Mutating a nanobody against a MIP18 family-like protein

Target, a MIP18 family-like domain-containing protein from Chloroflexota: MEQVKTEDGLREALRAVIDPEIGMNVVELGLIRGIEIEPDRGHIIMIMTTPFCPYAPALLEQSRRTSQEYLGVPTTIEMGLEMWDPSMMEEGAADDWGLF

Starting nanobody (VHH): QVQLVESGGGLVQAGGSLRLSCAASGRTLRGYTVGWFRQAPGKEREFVAAINFLLGKTYYADSVKGRFTISRDNAKNTVYLQMNSLKPEDTAVYYCAAVFRGGSLRRPEDAEYWGQGTQVTVSS

Folding the sequences together gives this model.
Amino acid sequence: MEQVKTEDGLREALRAVIDPEIGMNVVELGLIRGIEIEPDRGHIIMIMTTPFCPYAPALLEQSRRTSQEYLGVPTTIEMGLEMWDPSMMEEGAADDWGLF
Amino acid sequence: QVQLVESGGGLVQAGGSLRLSCAASGRTLRGYTVGWFRQAPGKEREFVAAINFLLGKTYYADSVKGRFTISRDNAKNTVYLQMNSLKPEDTAVYYCAAVFRGGSLRRPEDAEYWGQGTQVTVSS
Repeated sequence: MEQVKTEDGLREALRAVIDPEIGMNVVELGLIRGIEIEPDRGHIIMIMTTPFCPYAPALLEQSRRTSQEYLGVPTTIEMGLEMWDPSMMEEGAADDWGLF
Repeated sequence: QVQLVESGGGLVQAGGSLRLSCAASGRTLRGYTVGWFRQAPGKEREFVAAINFLLGKTYYADSVKGRFTISRDNAKNTVYLQMNSLKPEDTAVYYCAAVFRGGSLRRPEDAEYWGQGTQVTVSS
């Protein structure tokens, strides 16, 4: 089946990237803030749930590499300027927190 | 491994206030739900309050709503239980407990980690 490379497809690929402190993927946490797809390049804007996350370099590189594997073209990533807020999470993502 | 250490317990007169602290080490609590249980002599441990560290959402047992407030300080990896308008019925050993997301703190057997407990005694 032939598939066109899309933002939705890229987000699905990025669900494999897990924040190791929280145990949730970067897409459901709402960390992927921008996606630019061009025929010969891709670019991702990503944030962290905390300003000084010690895992940020690894998460950024893992996200960049995963995106590049999906897109099949050179892909770059940058850390966005937005402060993360729980409202950025996908609807229903917090349902996995085993509370009352 | 998460290690939980409670502090702040003591003796207080009815109507008074205490603040309990639960400091965690070994791992950040950001992926955890953390809370308090209490156990009076001859009784089972009962749920008191819980907070989801990442989201800040709080939960309370009916018996403490309006009197107790749970909060967290992400930078200090610490949970607090502010106990106001204390009653003799609040007398118990208070235990800090934690579970990773996907788990529950509804029952004592659901907790992954426990503190040693701190005694709260409320006199008439």

The site consisted mostly of target loops: E21 to M24, T49 to F52, and the tail from D96 to F100. The nanobody's CDR1 lay by the first two, while CDR2 and CDR3 reached target I22 and the tail. Numbering is sequential along each chain, not by an antibody scheme. All structures and binding changes were computed, and none was checked by measurement. Each mutant was built on the best design so far, called the reference, and compared with it.

The first mutant carried T28Y, R30H and G103Q. Nanobody T28 had touched target E21, R30 had bonded to E21 and T49 and touched T50, and G103 had shared a backbone hydrogen bond with G98. The set was predicted to be harmless but no improvement, and was not kept. Y28 still met E21 and H30 kept the T49 bond, adding contact with I22, which may have offset the lost salt bridge and G98 bond.

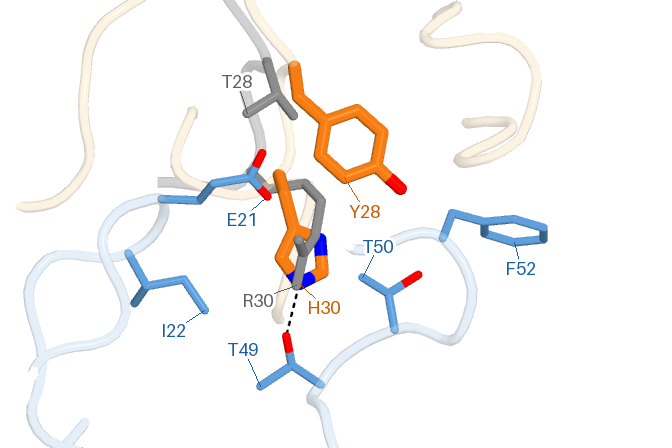
R30H and T28Y near target E21, T49 and T50, with old side chains gray, new ones orange and target residues blue. The close-ups each come from a single predicted structure, whose polar contacts are dashed; the description keeps to bonds found in a majority of the models.

T28R alone replaced the threonine resting against target E21. It was predicted to be harmful. No reliable binding pose emerged, leaving the loss unexplained despite the complementary charges.

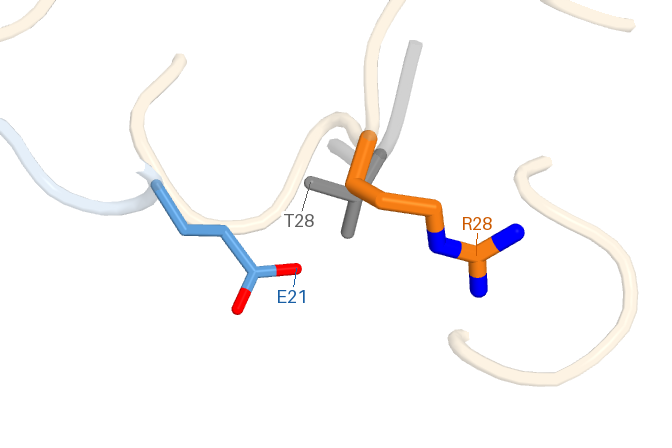
T28R beside target E21.

L54W, R101E and G103Y followed. Nanobody L54 had nestled against target I22, W84 and W97, R101 had lain across I22 to M24 and W97 with a salt bridge to D96, and G103 had bonded to G98. The prediction was that these were harmful, and the placement became uncertain. Glutamate near acidic D96 was one plausible cause, and added bulk another.

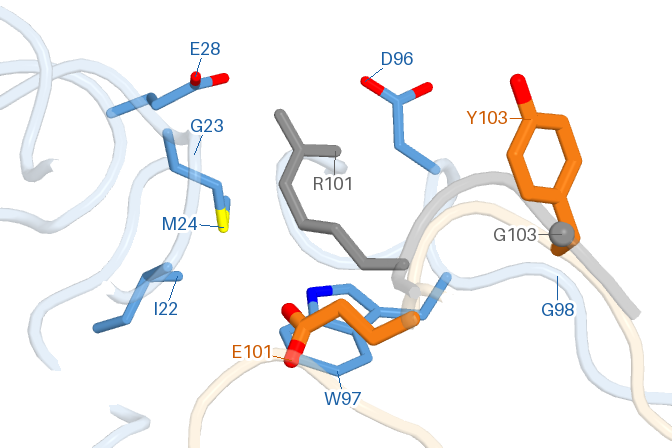
R101E and G103Y laid onto the reference pose near target D96, W97 and G98.

Y59G removed a CDR2 ring that had leaned on target L99 and F100. This was predicted to be helpful, and became the reference. G59 only grazed target F100, while nanobody L55 gained target A94 and R101 lost I22. The contacts did not explain the gain, though the tail may have settled more easily without the ring.

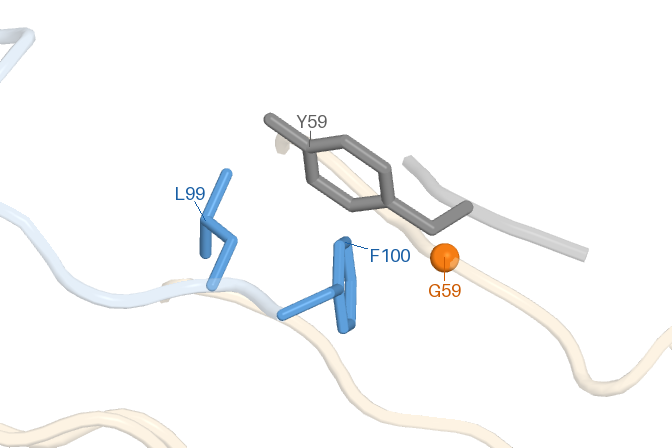
Y59G beside target L99 and F100.

Next came T28R, F100W and G102R. Nanobody T28 had contacted target E21, nanobody F100 had covered I22 and G23, and G102 had brushed D96. Together they were predicted to be harmful. There was no dependable pose to interpret, although T28R had already been unfavorable alone.

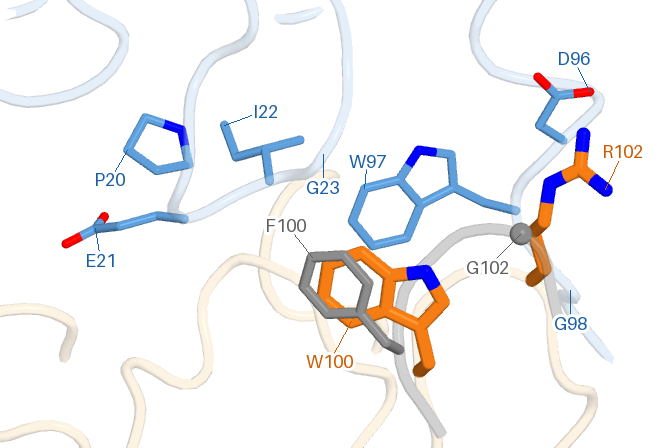
F100W and G102R near target I22, G23 and D96.

L55S, R101W and R106S altered three contacting residues. Nanobody L55 had touched target A94, R101 had bridged to E28 and D96 beside M24 and W97, and R106 had lain against target F100. The combination was predicted to be very harmful and could not be placed with confidence. The serines probably gave up useful packing, and tryptophan may have fitted poorly.

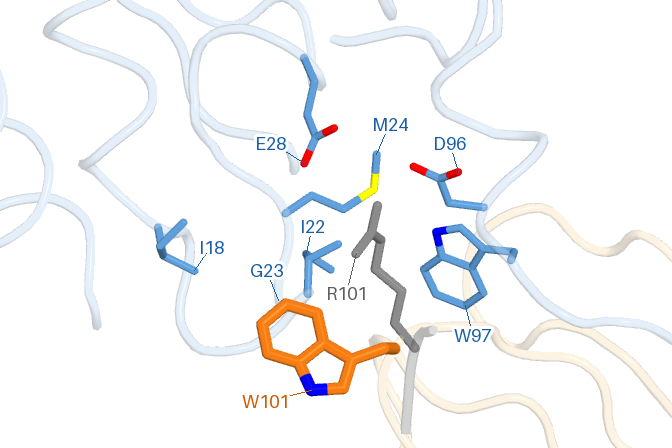
R101W laid onto the reference pose near target M24, D96 and W97.

Another mutant joined R101W to N52D and L105A. Besides the R101 contacts, nanobody N52 had met target W97 and L99, and L105 had skimmed G98 and L99. It too was predicted to be very harmful, with no settled pose. The repeat cast suspicion on W101, but an aspartate against hydrophobic residues could also have been costly.

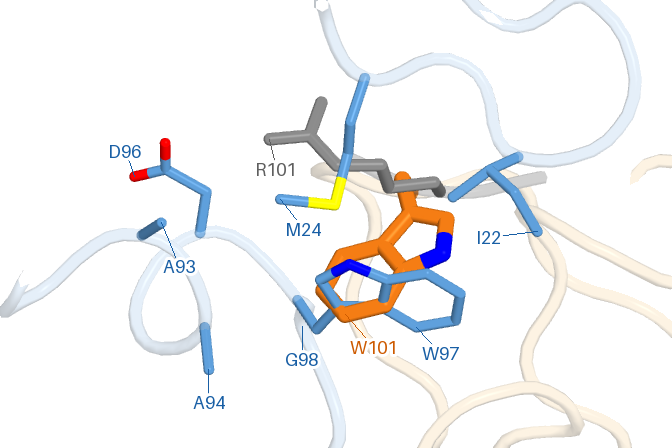
R101W laid onto the reference pose near target I22, D96 and W97.

F100P, G102D and L105Q all fell in CDR3. Nanobody F100 had rested on target I22 and G23, while G102 and L105 had lightly touched D96 to L99. These mutations were predicted to be harmful, and the model found no convincing arrangement. Proline may have distorted the loop, or aspartate may have repelled target D96.

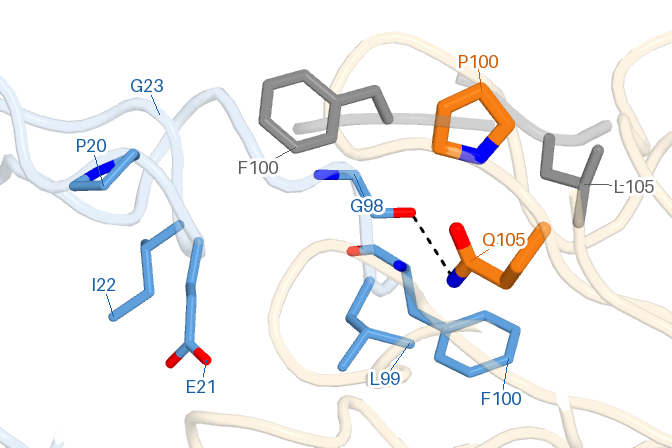
L105Q and F100P near target I22, G23 and L99.

L54W returned with F100R and S104N. Nanobody L54 had sat among target I22, W84 and W97, nanobody F100 had covered I22, and S104 had lain loosely by G98. The set was predicted to be strongly harmful, without a trustworthy pose. Both mutants containing W54 had now lost ground, suggesting limited room there, though neither isolated it.

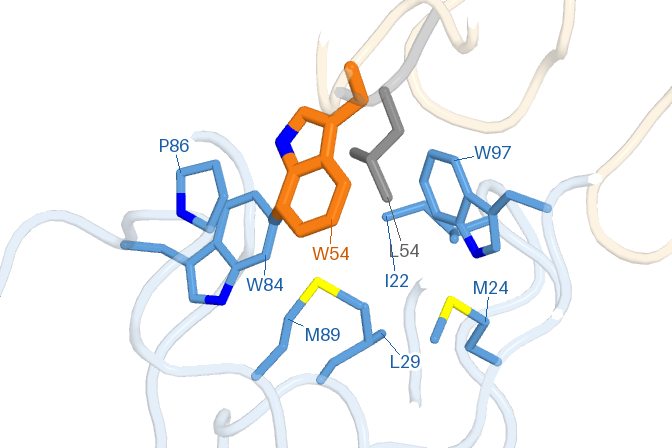
L54W among target I22, W84 and W97.

T28R and R30H were then combined with R101I. Nanobody T28 had touched target E21, R30 had bonded to E21 and T49, and R101 had bonded to G23, E28 and D96. This mutant was predicted to be very helpful and took over as the reference. R28 now supplied the salt bridge to E21, H30 kept the T49 hydrogen bond, and I101 lay against I22 and W97. Nanobody G102 also gained a backbone bond to target G98. A compact hydrophobic residue may have suited position 101 better than a charged or bulky one. T28R may have benefited from R30 leaving, but no single mutation could be credited.

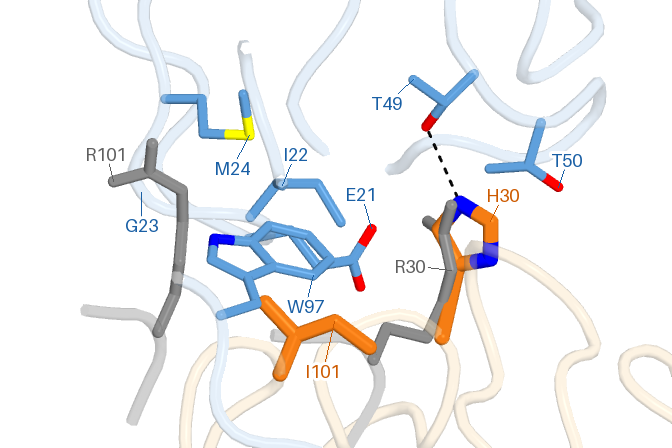
R30H and R101I near target I22, T49, T50 and W97.

H30L, G31R and R106V came next. Nanobody H30 had bonded to target T49, G31 had grazed E21 and I22, and R106 had contacted target F100. The outcome was predicted to be very harmful, and the binding mode was unresolved. Leucine could not make histidine's side-chain hydrogen bond, and R31 may have crowded the target loop.

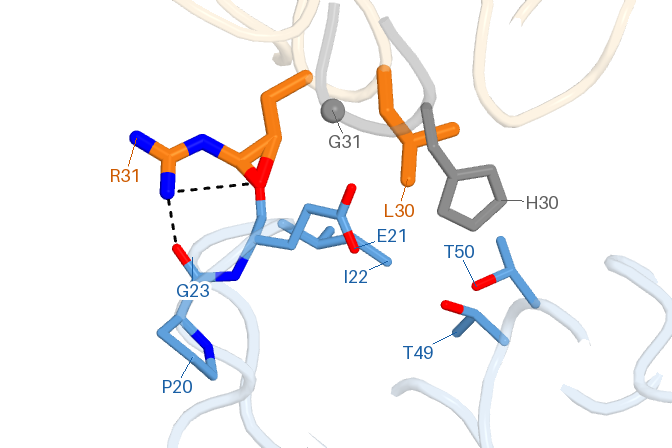
H30L and G31R near target E21, I22 and T49.

G31S, L54M, G102R and G103A were tried together. Nanobody G31 and G103 had made only glancing contacts, L54 had touched target I22, T49, W84 and W97, and G102 had bonded to the G98 backbone. The four were predicted to be helpful and entered the reference. S31 met E21, M54 kept leucine's partners, and A103 stayed peripheral. R102 retained the G98 bond, lay along M24 and W97, and bonded to the I22 backbone, although nanobody R28 lost its salt bridge. G102R had earlier appeared in an unfavorable set, so perhaps it needed the space that R101 had vacated.

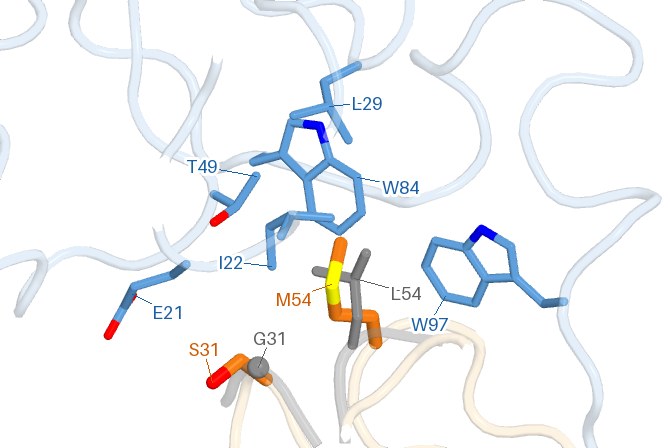
L54M and G31S near target E21, I22, W84 and W97.

S31R, R102Q and R106S replaced nanobody residues that had contacted, respectively, target E21, the region around I22 and W97, and target F100. They were predicted to be strongly harmful. No firm pose resulted, but glutamine lacked arginine's reach and charge, and both R31 and the loss of R106 had featured in earlier setbacks.

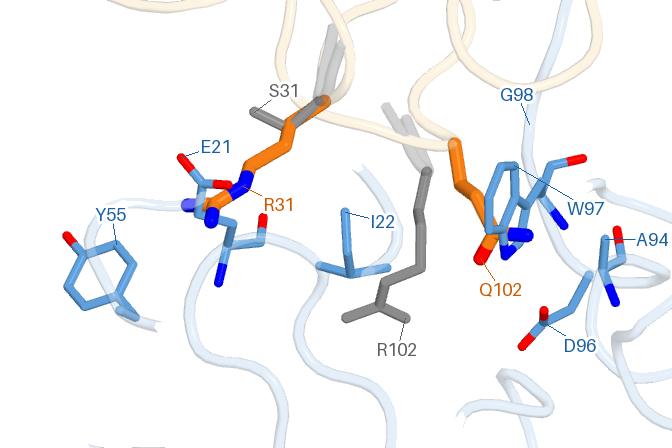
R102Q and S31R laid onto the reference pose near target E21, I22 and W97.

F53W, F100W and A103L each enlarged a side chain. Nanobody F53 had made no consistent target contact, nanobody F100 had touched target I22, and A103 had skimmed G98 and L99. The trio was predicted to be helpful and became the reference. W100 kept I22 and hydrogen-bonded to the E21 backbone, plausibly through the ring NH that phenylalanine lacks. W53 and L103 added no direct contact, but nanobody R102 gained a bond to target G23 and a salt bridge to D96, and N74 reached F52. Since F100W had also belonged to an unfavorable mutant, any benefit probably depended on its neighbors.

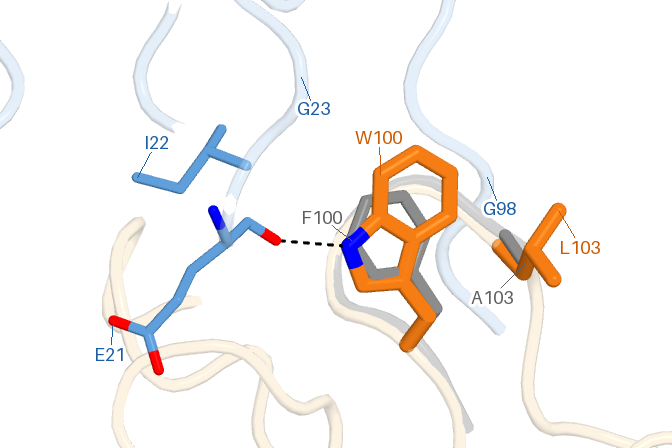
F100W and A103L near target E21, I22 and G98.

I51F, W100M and S104N followed. Nanobody I51 had scarcely reached target F100, W100 had engaged E21 and I22, and S104 had sat against G98. This set was predicted to be very harmful, leaving the pose in doubt. Methionine could not donate tryptophan's hydrogen bond, and the other two residues may have been too large.

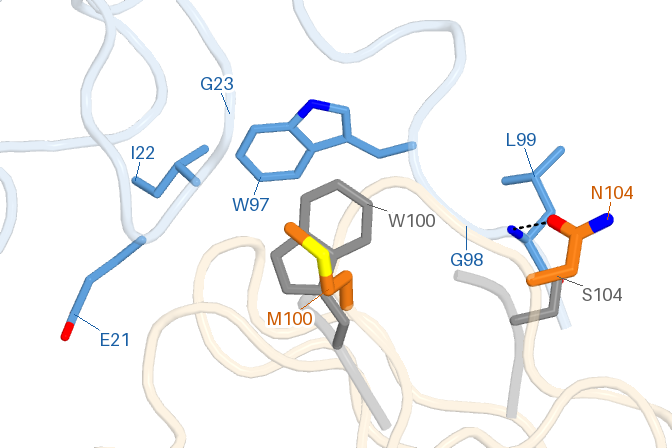
S104N and W100M near target E21, I22 and G98.

I51M, L103S and S104D changed two nanobody residues at the fringe of the target's tail and the serine against target G98. The prediction was again very harmful. M51 and S103 remained marginal and D104 still touched G98, but nanobody L105 lost its backbone bond to target L99 and N74 lost F52, while K57 gained L99. An extra negative charge near the acidic tail may have shifted CDR3.

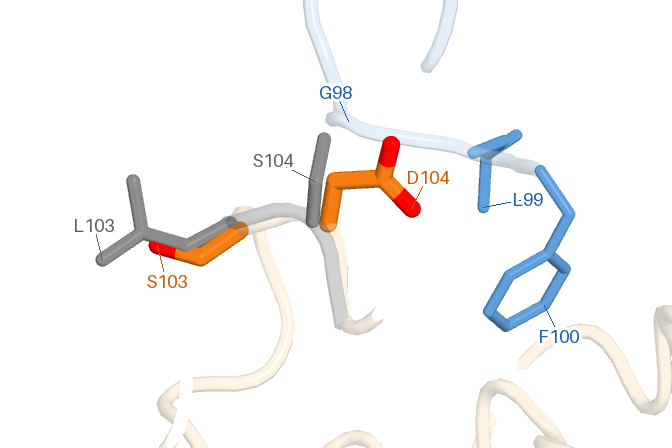
S104D and L103S near target G98, L99 and F100.

S31H, A50E and K57L were also combined. Nanobody S31 had touched target E21, A50 had lain against target F100, and K57 had brushed L99 and F100. They were predicted to be strongly harmful, and no credible pose was obtained. Glutamate against an aromatic ring was a likely liability, as was another large residue at position 31.

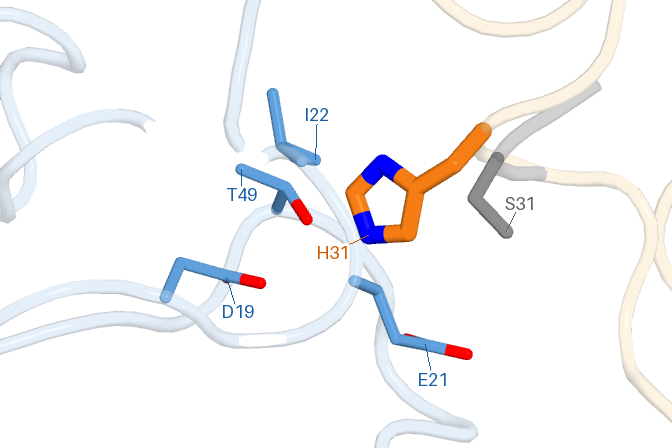
S31H laid onto the reference pose near target E21, I22 and T49.

The best design was therefore the reference completed by F53W, F100W and A103L. Relative to the start it carried T28R, R30H, G31S, F53W, L54M, Y59G, F100W, R101I, G102R and G103L. It had a confidently modelled interface and was predicted to bind far better.

Final nanobody: QVQLVESGGGLVQAGGSLRLSCAASGRRLHSYTVGWFRQAPGKEREFVAAINWMLGKTGYADSVKGRFTISRDNAKNTVYLQMNSLKPEDTAVYYCAAVWIRLSLRRPEDAEYWGQGTQVTVSS

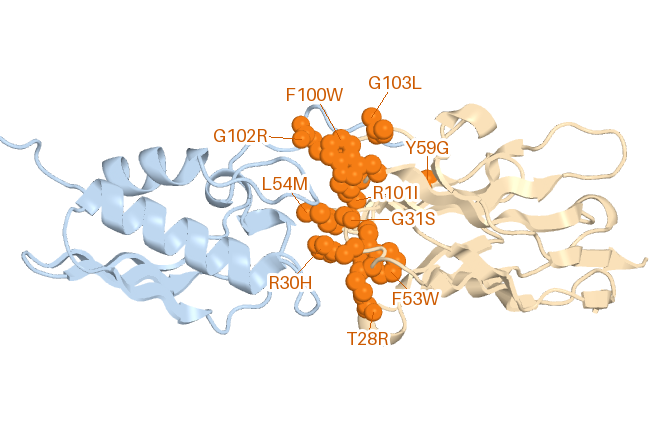
The final complex, with the target pale blue, the nanobody pale orange and side chains that differ from the start as orange spheres.

Overall, the predictions favored a binder that covered the hydrophobic patch around target I22 and W97 while hydrogen-bonding to nearby loop backbone. In CDR3, that meant tryptophan at 100 for target E21 and I22, compact isoleucine at 101 for W97, and arginine at 102 reaching I22, G23 and D96. In CDR2, it meant a flexible hydrophobic residue at 54 between target I22, W84 and W97, with L55 alongside. In CDR1, histidine at 30 bonded to target T49 and a small residue at 31 fitted beside E21. Target F100 was held by nanobody T33, A50 and R106, while glycine was preferred to tyrosine at 59.

The predictions disfavored mutants that added acidic residues near the target's tail, put tryptophan at nanobody 54 or 101, placed large residues at 31, or replaced S104 or R106. Most of these changes were seen only in combination, so the preferences apply most safely to the surroundings in which they arose.